The target is 3-hydroxyisobutyrate dehydrogenase from Coriobacteriia.

Target sequence: MDKELFDYTAQKVDELLAASSSSEGTLKAAQTWKDAVAGGIDDEALDAQTKLLLDALDEHHTTIDEVIAFASGPARELFGEEAAGQLLVHQQERKAEGARYCDCAACTAAQELLARHGRPVL

Starting antibody Fv (chains numbered sequentially; HC marks heavy-chain residues, LC light-chain residues, and unmarked residues are the target's): VH: QVELVQSGAEVKKPGESLKISCKGSGYNFEKYAIGWVRQAPGKGLEWMGEILFSSGRTEYSPSFQGQVTISADKSISTAYLQWSSLKASDTAMYYCARIGRGDGALDYWGQGTLVTVSS VL: DIALTQPASVSGSPGQSITISCTGTSSDYWEFFRLSWYQQHPGKAPKLMIYEVNKRHSGVSNRFSGSKSGNTASLTISGLQAEDEADYYCSSSLEFVDFVVFGGGTKLTVL

Every structure and effect described here comes from computational prediction rather than measurement.

Q: HC S54 grazes Q11 and E15, LC Y29 rests on P74, and LC D98 hydrogen-bonds to S21 and the A105 backbone. What do HC S54R, LC Y29F and LC D98L do?

A: They are expected to hurt badly, so the starting Fv remains the working design. The leucine lies along S21 to S23 but cannot make aspartate's hydrogen bonds, a likely cost.

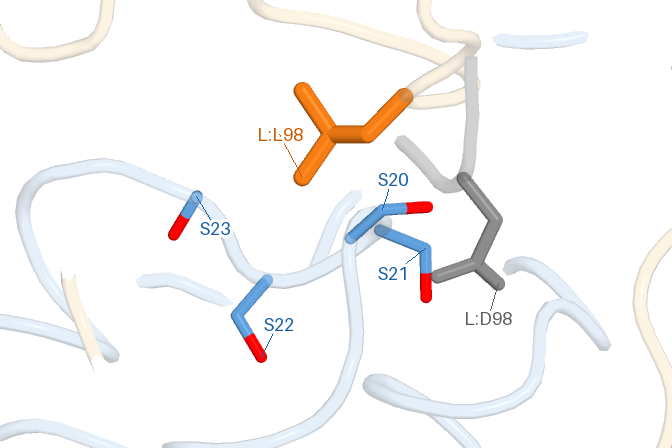
LC D98L beside S20 to S23, with the old side chain gray, the new one orange and target residues blue. Throughout, dashed lines are the polar contacts of just the one model drawn; the text follows the consensus of the predictions, so the two can differ.

Q: HC A33 brushes A18, LC S93 brushes S20, and LC F33 has no steady partner. What follows from HC A33I, LC F33W and LC S93Y?

A: The modelled interface deteriorates. Isoleucine meets A18, tyrosine meets S20, and tryptophan covers S23, E24 and L27. These added contacts do not explain the decline.

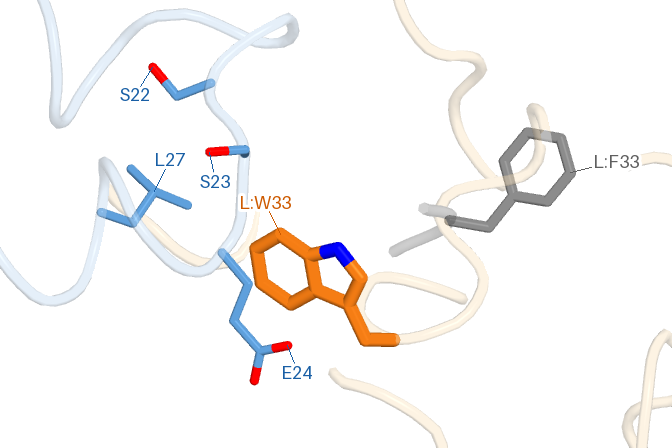
LC F33W with S23, E24 and L27.

Q: HC S54 lies near Q11, HC G102 shares a backbone hydrogen bond with L17, and LC F99 touches F79. How do HC S54G, HC G102L and LC F99L fare?

A: Predicted binding is about unchanged, and the mutations are not kept. HC L102 retains the backbone bond and reaches L27 and Q31, while LC L99 still touches F79. Both leucines appear tolerated.

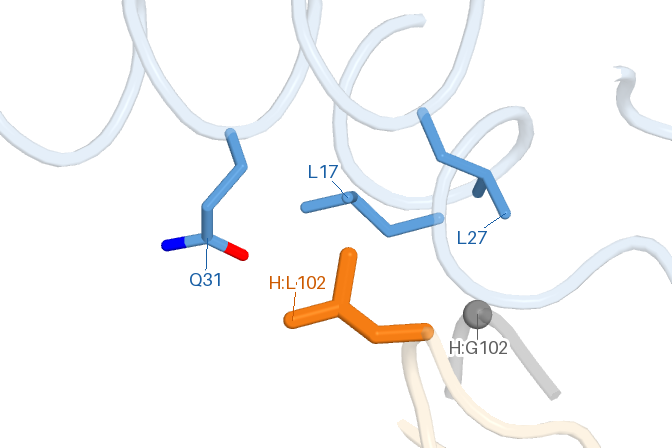
HC G102L with L17, L27 and Q31.

Q: HC E50 hydrogen-bonds to S20, HC G102 bonds to L17, and LC L94 skims S20, S21 and F70. What about HC E50D, HC G102K and LC L94Q?

A: This variant is expected to be a weaker binder. Glutamine settles against F70 and F79, but both HC positions lose their hydrogen bonds, which may outweigh that gain.

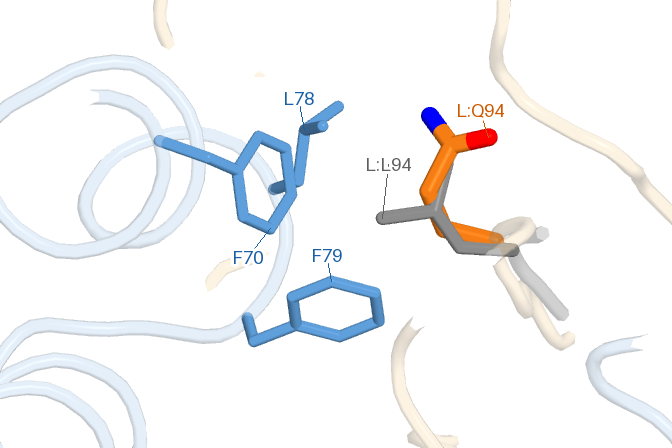
LC L94Q with F70, L78 and F79.

Q: LC S26 has no stable contact, LC L94 skims F70, and LC D98 bonds to S21 and A105. What happens with LC S26Y, LC L94W and LC D98N?

A: The mutations are expected to hurt. Tyrosine bonds to E77, and tryptophan meets F70 and L78. Asparagine bonds to S20 and the S21 backbone but leaves C104 and A105, possibly giving up an anchor.

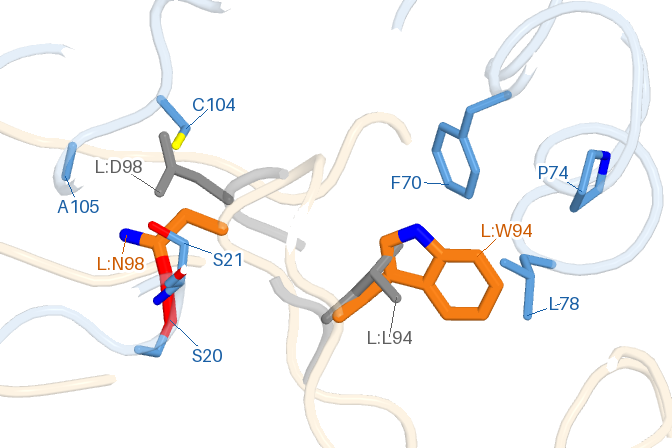
LC D98N and LC L94W with S20, S21, F70, L78 and A105.

Q: HC S54 and LC S93 lightly touch Q11 and S20 respectively, and LC F99 rests on F79. What comes of HC S54K, LC S93E and LC F99L?

A: The modelled interface deteriorates, although each new residue packs against the same partner. LC F99L appeared tolerated earlier, so suspicion falls on the new charges, neither of which finds a salt bridge to the target.

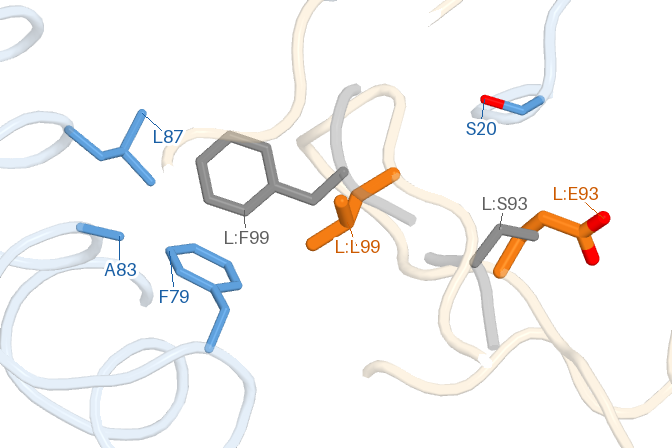
LC F99L and LC S93E with S20, F79 and L87.

Q: HC S55 touches E15, HC G104 has no steady contact, and LC R34 bonds to the backbones of S20 and S22. How do HC S55N, HC G104L and LC R34Y perform?

A: The result is expected to be a much weaker binder. Asparagine bonds to E15, leucine presses on A19 and S20, and tyrosine keeps the S22 bond while trading S20 for L27. Crowding of the S20 loop is plausible, though no mutation is isolated.

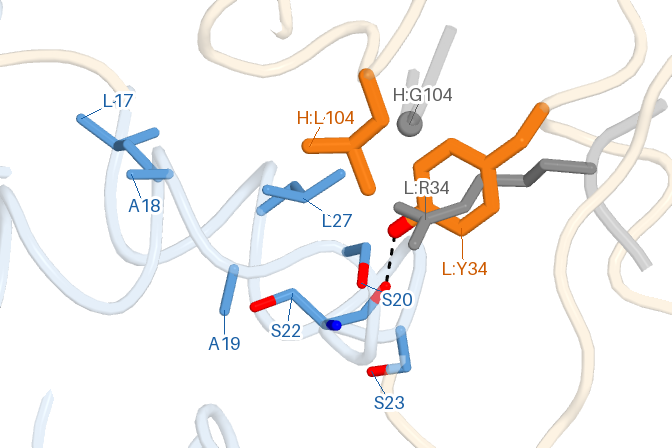
LC R34Y and HC G104L with A19, S20, S22 and L27.

Q: LC L94 skims F70, LC V97 packs against it, and LC D98 links S21 to A105. What is the effect of LC L94D, LC V97Y and LC D98W?

A: They are expected to hurt severely. The binder can no longer be placed reliably, so its contacts are unknown. Two bulky rings and a relocated charge may not fit this loop.

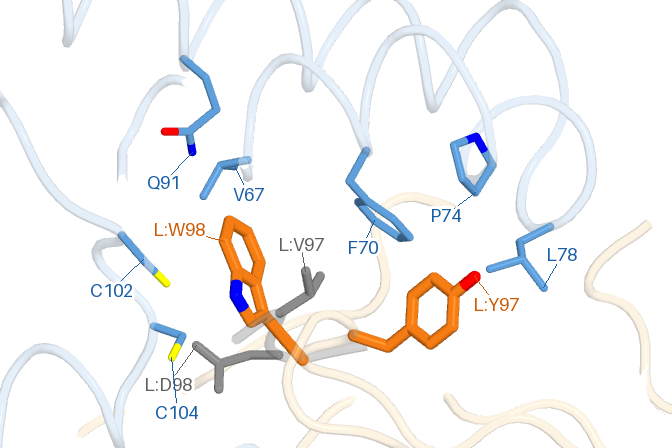
LC D98W and LC V97Y with V67, F70 and C104.

Q: HC G102 bonds to L17, LC L94 grazes F70, and LC F99 contacts F79. Where do HC G102W, LC L94N and LC F99M lead?

A: The modelled interface deteriorates. Asparagine and methionine pack against F70 and F79 respectively. Tryptophan reaches Q31 but loses the L17 backbone bond, which may contribute.

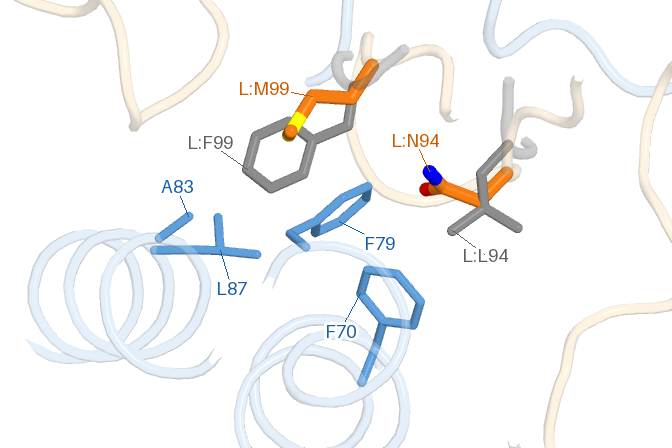
LC L94N and LC F99M with F70, F79 and L87.

Q: LC Y29 touches P74, LC F33 lacks a steady partner, and LC L94 brushes F70. What do LC Y29R, LC F33Y and LC L94R bring?

A: This design is expected to be a far weaker binder. Tyrosine gains bonds to the backbone from S22 to E24, but the arginines lie against P74, F70 and L78, a nonpolar surface that probably suits charge poorly.

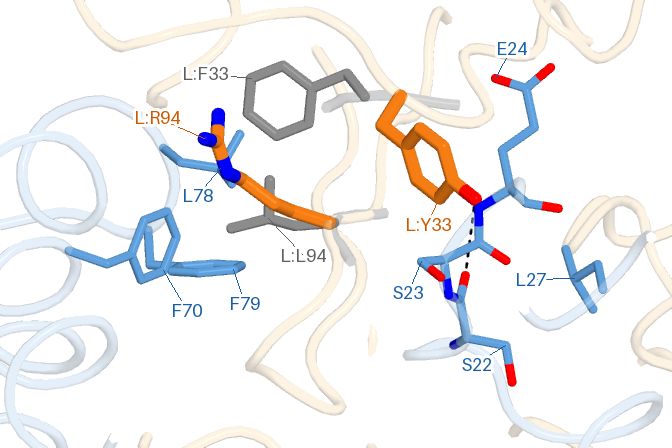
LC F33Y and LC L94R with S22, S23, E24, F70 and L78.

Q: HC E50 bonds to S20, LC L94 skims S20, S21 and F70, and LC D98 holds S21 and A105. How does a trial of HC E50D, LC L94R and LC D98N turn out?

A: The combination is expected to hurt. HC D50 and LC N98 both bond to S20, while arginine makes only glancing contact. Losing the LC D98 contacts is again a plausible cause.

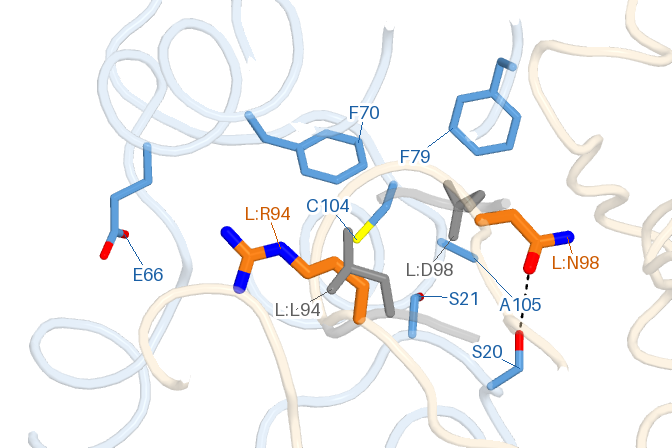
LC D98N and LC L94R with S20, S21, F70, C104 and A105.

Q: HC R57, HC G102 and LC R34 bond to the target backbone at D103, L17 and the S20 loop respectively. What about HC R57E, HC G102I and LC R34H?

A: The modelled interface deteriorates sharply, with no dependable binding arrangement to inspect. One possibility is repulsion, since glutamate replaces a positive hydrogen-bond donor near acidic D103.

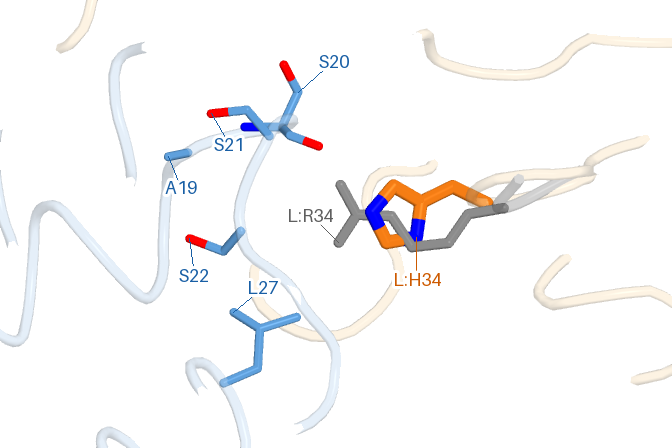
LC R34H overlaid on the working design's pose, with S20, S22 and L27.

Q: HC R101 forms a salt bridge with D14 and touches L17, LC E95 touches S23, and LC V97 touches F70. What results from HC R101V, LC E95K and LC V97W?

A: The variant is expected to be a weaker binder. Valine keeps only L17, lysine leaves S23, and tryptophan spans F70 and L87. The charge reversal or the ring's bulk could be responsible, but the contacts do not settle it.

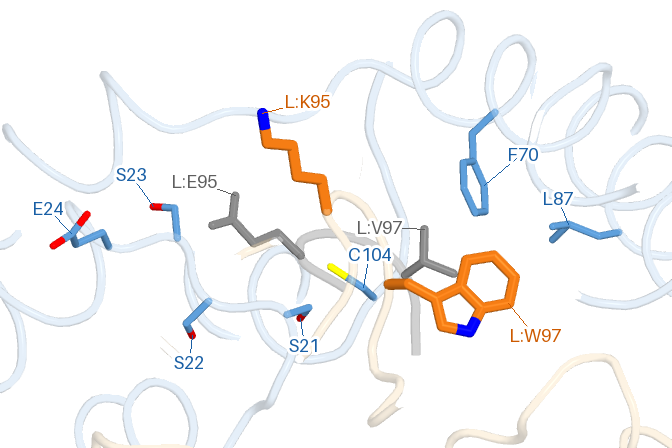
LC V97W and LC E95K with S23, F70 and L87.

Q: HC R101 pairs with D14, LC V97 touches F70, and LC F96 contacts T62, V67 and F70 while bonding backbone to backbone with S21. What do HC R101L, LC F96I and LC V97L do?

A: The modelled interface improves, and this becomes the working design. HC L101 covers L17 and A18, LC I96 keeps the old packing and adds E66, and LC L97 shifts to F79 and L87. Better nonpolar fit may outweigh the lost salt bridge and S21 bond, though the credit cannot be divided.

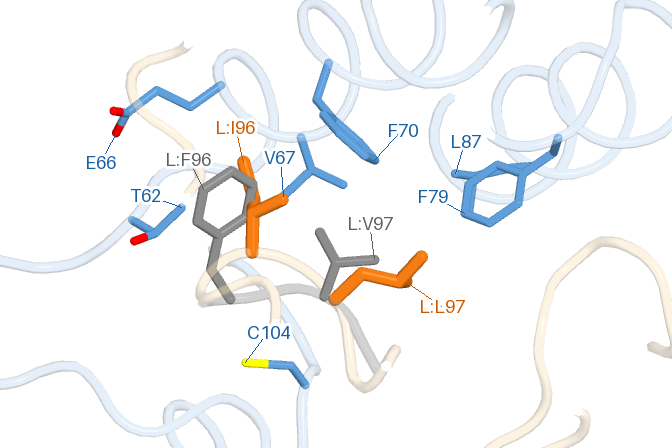
LC F96I and LC V97L with T62, E66, V67, F70, F79 and L87.

Q: HC A33 brushes A18, LC R34 now bonds to the S20 backbone and touches L27, and LC L97 contacts F79 and L87. How do HC A33S, LC R34Y and LC L97I fare?

A: They are expected to help, and all join the working design. Serine bonds to the A18 backbone, tyrosine keeps only L27, and isoleucine adds F70. The new bond and broader packing are likely contributors. Evidently LC R34Y can be accommodated, which points to its companions in the earlier trial.

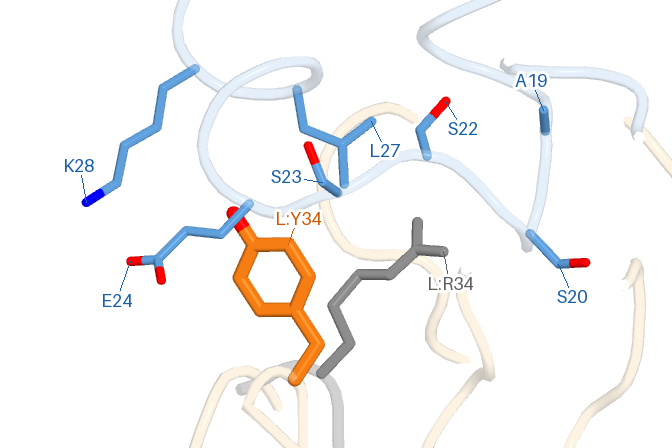
LC R34Y with S20, S22 and L27.

Q: HC S55 rests on E15, HC G104 has no stable partner, and LC S93 grazes S20. What follows from HC S55N, HC G104K and LC S93V?

A: The modelled interface deteriorates greatly, so the working design stands. Asparagine bonds to E15, valine still grazes S20, and lysine bonds to the S20 and S22 backbones. HC E50 loses its bond to the S20 backbone and HC L52 leaves A19 and A105, again suggesting crowding. However, both trials that enlarge HC G104 also carry HC S55N, so either could be responsible.

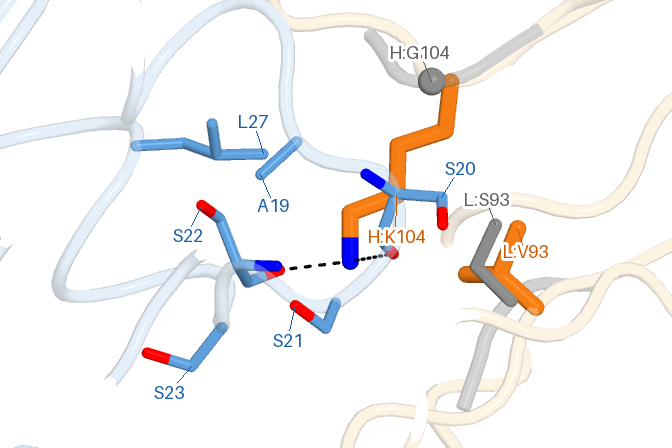
HC G104K and LC S93V with S20, S22 and L27.

The best design carries HC A33S, HC R101L, LC R34Y, LC F96I and LC V97I, and is expected to be a much stronger binder than the starting Fv.

Final sequence: VH: QVELVQSGAEVKKPGESLKISCKGSGYNFEKYSIGWVRQAPGKGLEWMGEILFSSGRTEYSPSFQGQVTISADKSISTAYLQWSSLKASDTAMYYCARIGLGDGALDYWGQGTLVTVSS VL: DIALTQPASVSGSPGQSITISCTGTSSDYWEFFYLSWYQQHPGKAPKLMIYEVNKRHSGVSNRFSGSKSGNTASLTISGLQAEDEADYYCSSSLEIIDFVVFGGGTKLTVL

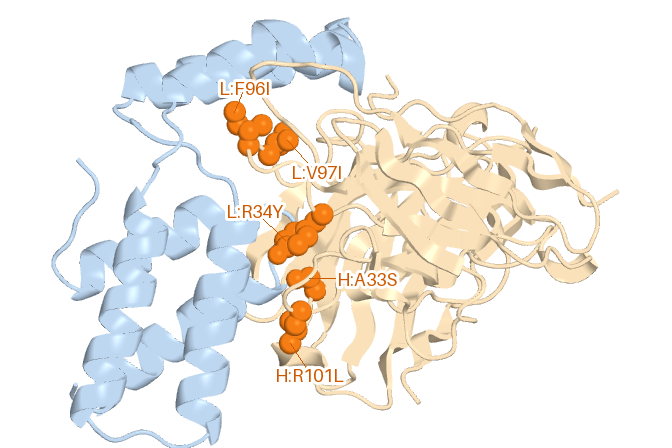
The final complex, with the target pale blue, the binder pale orange and mutated side chains as orange spheres.

The predictions favor medium-sized aliphatic side chains on the target's helices: HC L101 against L17 and A18, LC I96 against V67 and F70, and LC I97 across F70, F79 and L87. A small hydrogen-bond donor, HC S33, suits the A18 backbone, and the ring of LC Y34 can rest on L27.

They also favor keeping the polar anchors: HC E50 to S20, HC R57 to D103, LC D98 to S21 and A105, and the HC G102 backbone to L17.

They disfavor replacing LC D98 or LC L94, putting arginine against the F70 and P74 surface, substituting large rings for LC V97, enlarging LC S93, and enlarging HC G104 alongside HC S55N. Because mutations always come in groups, each preference is an inference, and extra contacts alone do not ensure stronger predicted binding.